Q: The target is a bacterial YCII-related domain-containing protein.

Target sequence: MRYLCLIYGTDAQTSHFSAQDMDRYIHEHLDYDAHLQALGKLVAAEALQPAGTAVTVRMRNDKLSVTDGPFVETSEQLGGFYVVKADSDEEALQLAAGIPSARFSSIEVRKAFSISDSGDQGSGP

Starting binder: QSLFKNGEGSRRLRFALAVLMRFPKLIKKLFKSEEEIKKMLEKSFPKASPEEIEEVAKELAKLLN

A model of the two together, with the target as the first chain:
């Protein structure tokens, strides 16, 4: 089963970071990604560019509209995501809790529909 | 988009770029120049090529403006 883990945070949560803190933050995530990959539980993971660089695309009555910025403006902004394989909701929460930024950011965990469940070949990314 | 396609070192540096770009105020606080950013990247990613480090440092230095 696949779960989406959305990482939300604010600048204030890291405003006190030293260069060493930021280096540790980055490498902890890289190590966790490798750990999940070695377990065969990592489907995808990306850190995203700032929400201010986003654009919102709409198509209405065959007319394209492109607006600068994210669709949803919130105090916490989307900074990255994981897509993980887990055998249960409980395991998915444990995998999300292991994401290093879970210590000070918010991780939204949402189960994907298992349309391709019969297609789970298990051979890698 | 496809700035980095080579090896594990390139992937790790691409991740660092994406993460650091999320924290422009912190980058301004921690670094005063592109050269300081470049030195940090060289220390943190010793397997990355000089060309990749220079490209990432240049991109991050845009946050200093």
């Amino acid at each position: 089963m696949r779960y989406l883990c959305l990482i939300y945070g604010t600048d204030a949560q890291t405003s006190h970071f030293s260069a060493q803190d930021m280096d540790r933050y980055i490498h902890e995530h890289l190590d966790y990604d490798a750990h999940l990959q070695a377990l065969g539980k990592l489907v995808a993971a990306e850190a995203l560019q700032p929400a201010g660089t986003a654009v919102t695309v709409r198509m209405r009555n065959d007319k394209l509209s492109v607006t600068d910025g994210p669709f949803v403006e919130t105090s916490e902004q989307l900074g990255g995501f994981y897509v993980v394989k887990a055998d249960s909701d409980e395991e998915a929460l444990q995998l999300a809790a292991g994401i290093p930024s879970a210590r000070f950011s918010s991780i939204e965990v949402r189960k994907a529909f298992s349309i391709s469940d019969s297609g789970d070949q298990g051979s890698g990314p | 988009q496809s700035l980095f396609k080579n090896g594990e070192g390139s992937r790790r540096l691409r991740f660092a770029l994406a993460v650091l770009m999320r924290f422009p105020k912190l980058i301004k606080k921690l670094f005063k120049s592109e050269e300081e950013i470049k030195k940090m990247l060289e220390k943190s990613f010793p397997k990355a090529s000089p060309e990749e480090i220079e490209e990432v440092a240049k991109e991050l230095a845009k946050l200093l403006n």

A: All the structures and binding outcomes discussed here are computed predictions, not measurements.

Q: What happens with R22K, F23G and L26N in the binder?

A: Predicted affinity decreases sharply, so the start remains the working design. Originally, R22 rests against target L48 and G79, F23 against target T14 and M22, and L26 against target F17. The variant cannot be placed reliably. Stripping hydrophobic side chains from the loop and helix 2 is a plausible cause, though no single swap can be blamed.

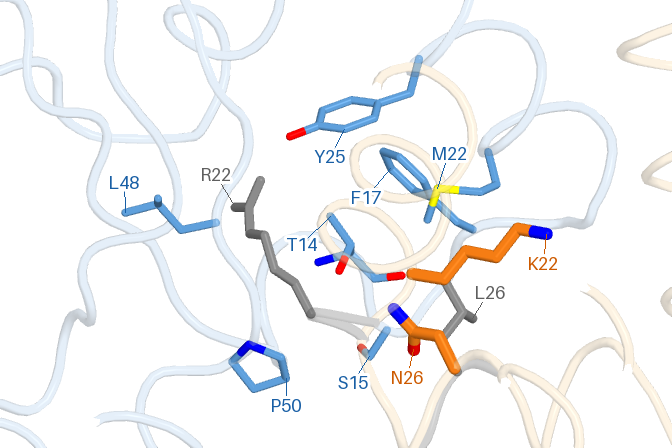
R22K and L26N are overlaid on the earlier pose near target F17, M22 and L48, with old side chains gray, new ones orange and target residues blue. The close-ups each come from a single predicted structure, whose polar contacts are dashed; the description keeps to bonds found in a majority of the models.

Q: What about A16V, F23V and L26F?

A: This is expected to be a much weaker binder and is dropped. A16 in helix 1 normally meets target I26, but the variant has no dependable pose. All three replacements are hydrophobic, which suggests that size and shape matter too.

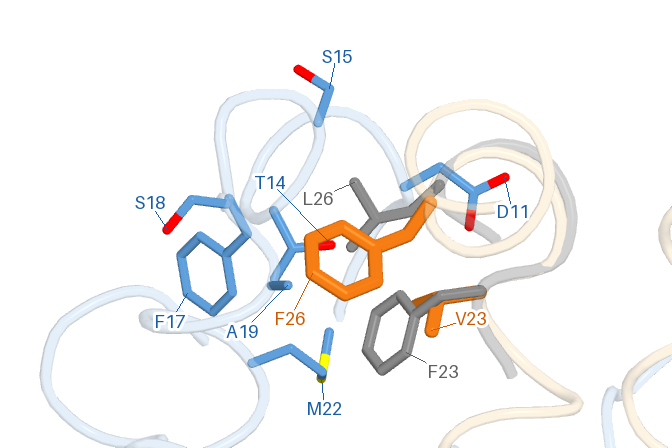
L26F and F23V are overlaid on the earlier pose beside target T14, F17 and M22.

Q: And A16I, L30W and F45N?

A: Together they are expected to hurt and are set aside. Binder A16, L30 and F45 touch target I26, S18 and H27, respectively; afterward, the placement is uncertain. Crowding from the larger side chains or loss of the F45 ring could be responsible.

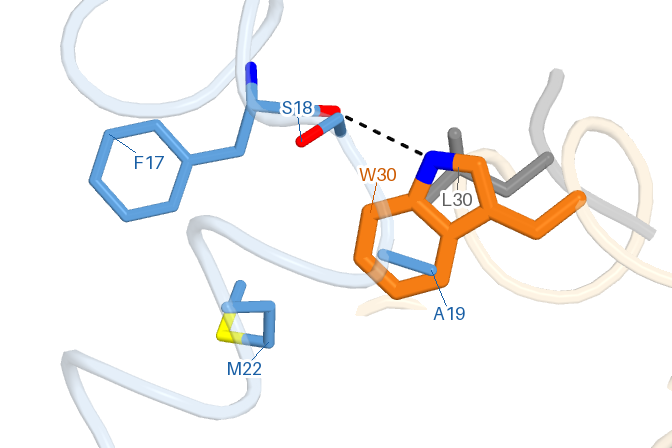
L30W is shown with target F17, S18, A19 and M22.

Q: How does M40F fare?

A: The modelled interface improves greatly, making this the working design. M40 in helix 3 has no consistent partner on the target, whereas phenylalanine lies against target A19 and D23. Binder S44 also gains a hydrogen bond to target H27. The rigid ring probably seats this helix better than flexible methionine does.

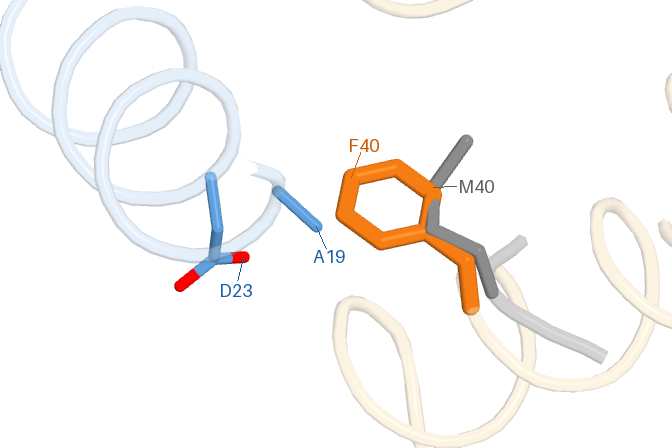
M40F appears beside target A19 and D23.

Q: What does R22S do?

A: Predicted affinity is essentially unchanged, so arginine stays. Serine trades packing against target G79 for a hydrogen bond to the backbone of target L48, while binder S44 loses its new bond to target H27. The gain and losses may cancel.

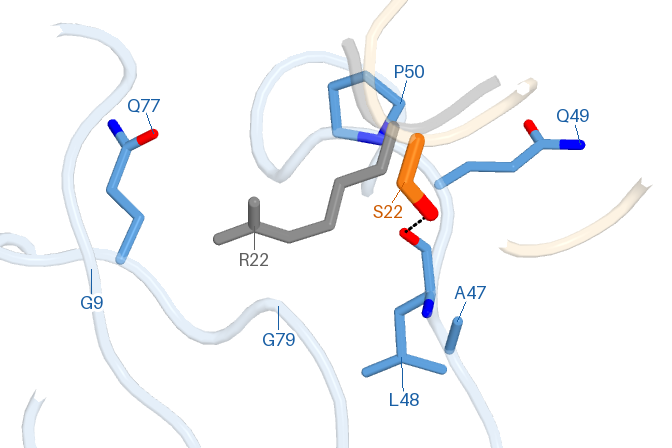
R22S is shown among target A47, L48 and G79.

Q: And F23M?

A: It underperforms in silico and is not kept. In the working design, the loop's phenylalanine touches target T14, M22 and Y25; methionine loses M22. Binder L30 and F31 pick up that residue, and binder A18 reaches target A47, but binder F40 leaves target A19. A broad aromatic ring seems to fill this patch better than a slender chain.

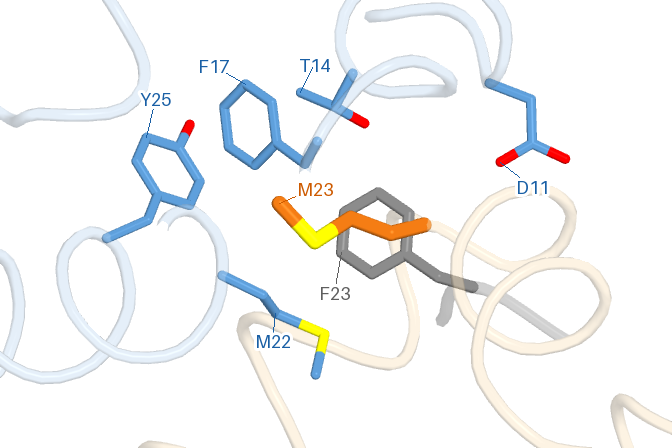
F23M appears with target T14, M22 and Y25.

Q: What comes of R12Y, R22G and S44L?

A: The modelled interface deteriorates severely, and the swaps are discarded. Beforehand, R12 leans on target L30, R22 touches target G79, and S44 hydrogen-bonds to target D23 and H27. No trustworthy pose emerges afterward. Leucine lacks serine's hydroxyl and glycine can loosen a helix, but the swaps' effects cannot be separated.

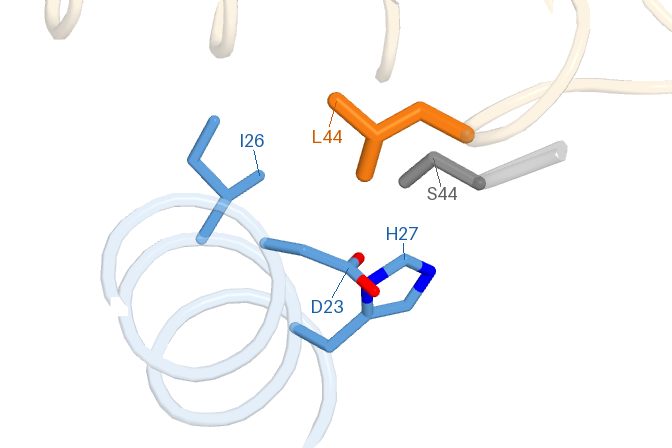
S44L is shown with target D23, I26 and H27.

Q: What about K25H?

A: Predicted affinity decreases, so lysine remains. K25 in helix 2 only grazes target D11, and histidine makes no lasting contact. Binder S44 also loses a hydrogen bond to target H27. Lysine's positive charge may offer a loose attraction to the aspartate that mostly neutral histidine lacks.

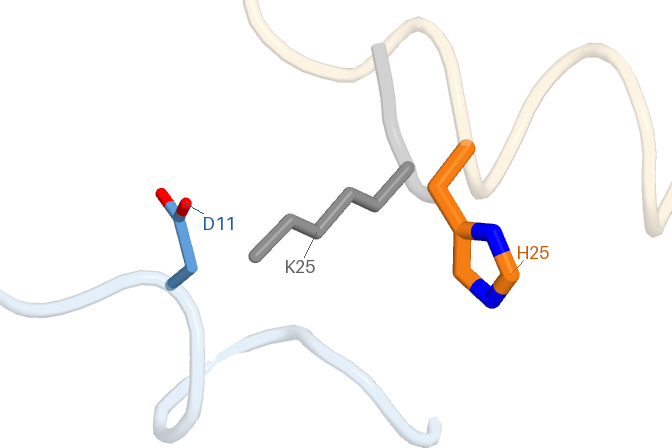
K25H appears near target D11.

Q: How does I27V do?

A: It is expected to help and joins M40F in the working design. Neither side chain at this helix 2 position steadily touches the target, so the contacts do not explain the gain.

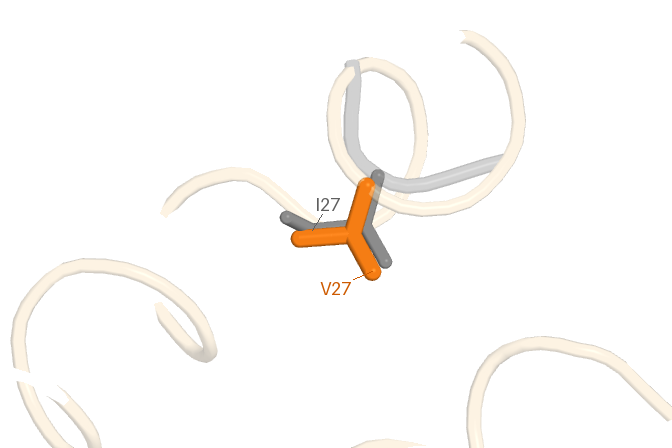
I27V is shown with no target residue close enough to draw.

Q: And F15V?

A: This design is expected to be a weaker binder, so phenylalanine stays. From helix 1, F15 spans target I26, H29 and L30, while valine reaches only target L30. A hydrogen bond from binder S44 to target H27 disappears too. Valine is probably too short to cover this stretch of target helix.

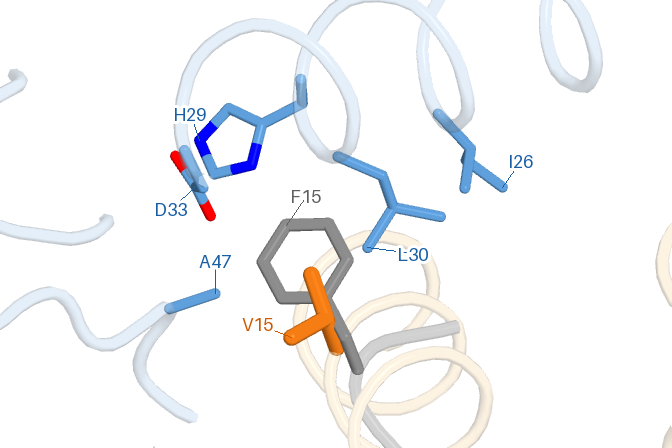
F15V appears with target I26, H29 and L30.

Q: What happens with A16G, L17K and R22Q?

A: Predicted affinity increases, and all three helix 1 swaps enter the working design. Where arginine simply touches target G79, glutamine hydrogen-bonds to the backbone of target L48 and G79 and nestles against L48. G16 only brushes target I26, which alanine packs against, and position 17 has no stable target contact either way.

Elsewhere, binder R12 gains a salt bridge with target D31, and binder F45 shifts from target L30 to I26. Binder F23 loses target Y25, and binder S44 gives up a hydrogen bond to target H27. Glutamine's amide looks well suited to exposed strand backbone, but the credit belongs to the combination.

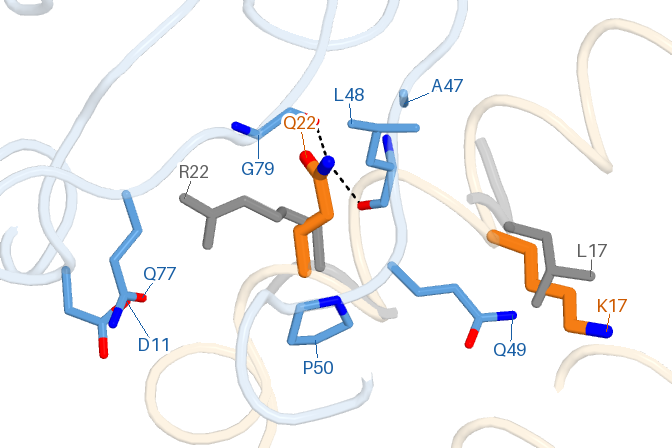
R22Q and L17K are shown with target A47, L48 and G79.

Q: What about L26A, L30K and K43E?

A: They are expected to hurt badly and are left out. In the working design, binder L26 covers target F17 and M22, binder L30 meets target S18 and A19, and binder K43 has no regular target partner. The variant's pose is unresolved. Losing the hydrophobic leucines of helix 2 is a likely cause, though the charge reversal may contribute.

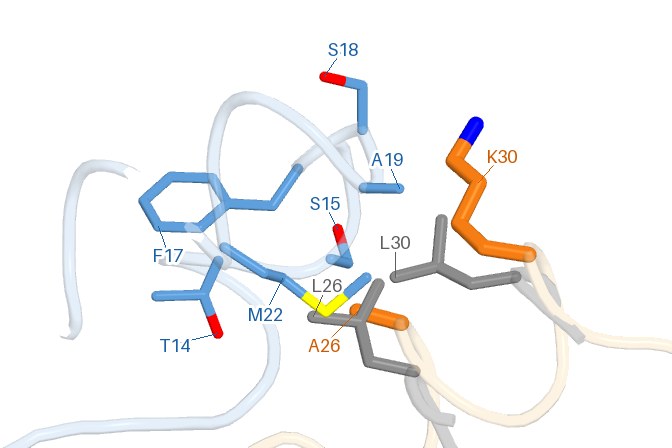
L30K and L26A appear beside target F17, S18, A19 and M22.

Q: How does L26W fare?

A: The modelled interface deteriorates, so leucine is retained. Tryptophan keeps target F17 and M22, adds target A19 and hydrogen-bonds to the F17 backbone. However, binder L30 loses target S18 and A19, and binder Q22 stops packing against target L48. The bulky ring seems to gain its contacts at other residues' expense.

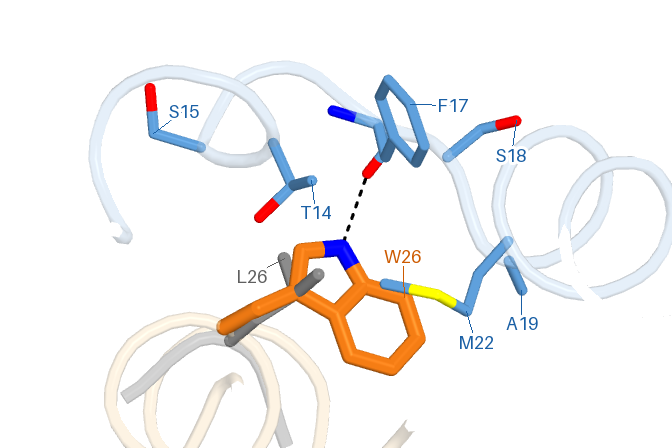
L26W is shown with target F17, A19 and M22.

Q: And G9A?

A: It performs about the same in silico and is not adopted. Neither residue at this helix 1 position holds a target contact. Binder Q22 newly touches target A47, without evident benefit.

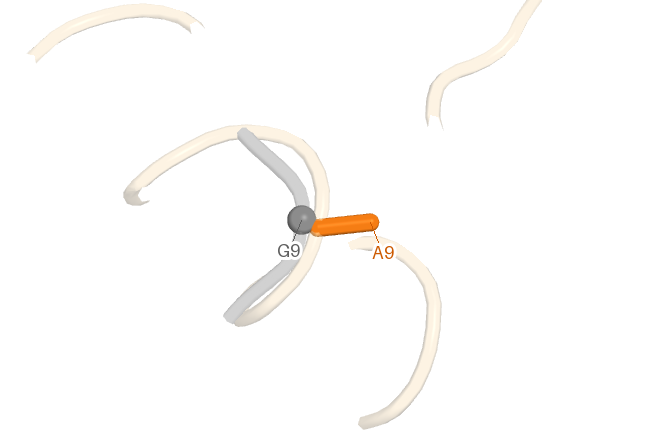
G9A appears with no target residue near enough to show.

Q: What does K38R do?

A: Predicted affinity holds level, and the working design keeps lysine. The swap preserves a positive charge on helix 3, and neither side chain consistently reaches the target.

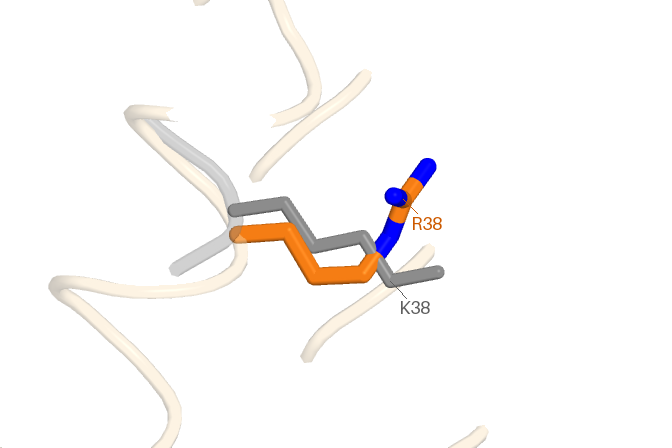
K38R is shown with no target residue in drawing range.

Q: What about S44Y?

A: This is expected to be a far weaker binder and is rejected. Serine in helix 3 hydrogen-bonds to target D23 and, through its backbone, to target H27; tyrosine merely rests against D23. Binder R12 also loses its salt bridge with target D31, and binder L26 loses target M22, although binder F23 regains target Y25. Tyrosine has a hydroxyl too, but its bulk probably prevents serine's close approach.

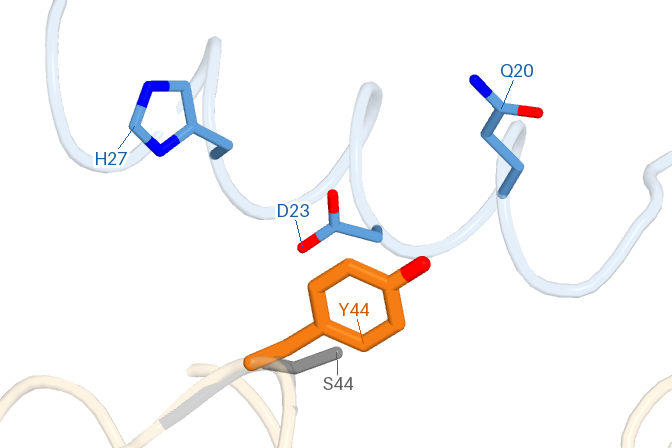
S44Y appears beside target Q20, D23 and H27.

Q: And V19L?

A: The modelled interface is about as good as before, so valine stays. Both side chains reach from helix 1 to target Y25 and I26. Leucine adds target M22 while binder L26 loses it, which may amount to an even trade.

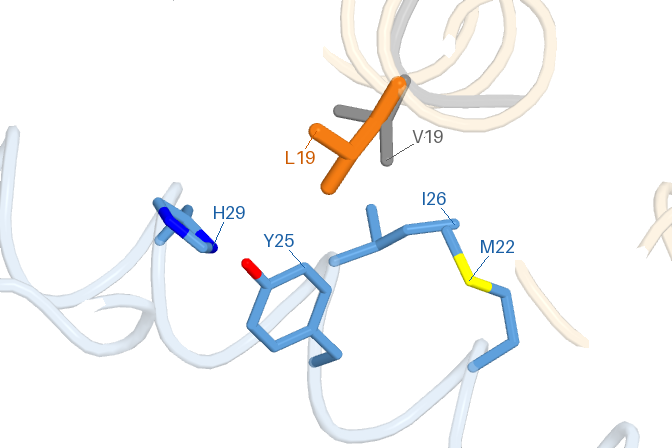
V19L is shown with target M22, Y25 and I26.

Q: Which design comes out best overall?

A: The one carrying A16G, L17K, R22Q, I27V and M40F. It far outperforms the start in silico, and its interface is predicted with confidence.

Final binder: QSLFKNGEGSRRLRFGKAVLMQFPKLVKKLFKSEEEIKKFLEKSFPKASPEEIEEVAKELAKLLN

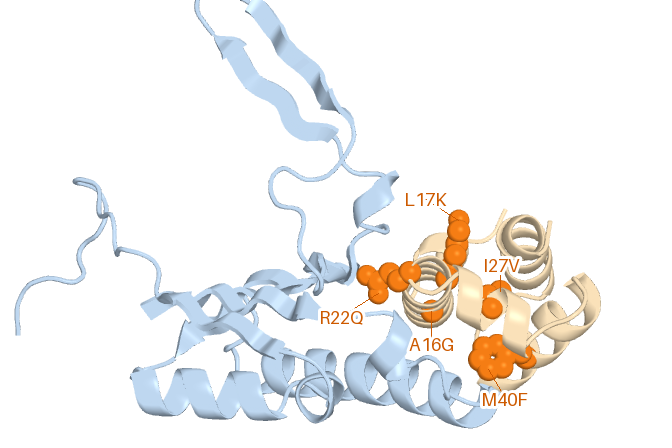
The whole final complex shows the target in pale blue and the binder in pale orange, with side chains that differ from the start as orange spheres.

Q: What does this target want from a binder?

A: The predictions favor well-fitted hydrophobic side chains along the target's helical face: binder F15 on target I26, H29 and L30; valine or leucine at binder 19 on target Y25 and I26; and binder L20 on target M22 and I26. They favor phenylalanine at binder 23, against target T14 and M22, and at binder 40, against target A19 and D23. Binder L26 and L30 cover the area around target F17 and A19, and binder F45 meets target I26 and H27.

Around that core, the favored design is polar. Small binder S44 bonds to target D23 and H27, binder R12 pairs with target D31, binder Q22 bonds to the backbone of target L48 and G79, and binder K29 to that of target S15. Lysine at binder 25 and valine at 27 are also preferred, despite little or no direct contact.

The predictions argue against shrinking binder F15 or F23, putting large rings at binder 26 or 44, and replacing several hydrophobic contact residues at once.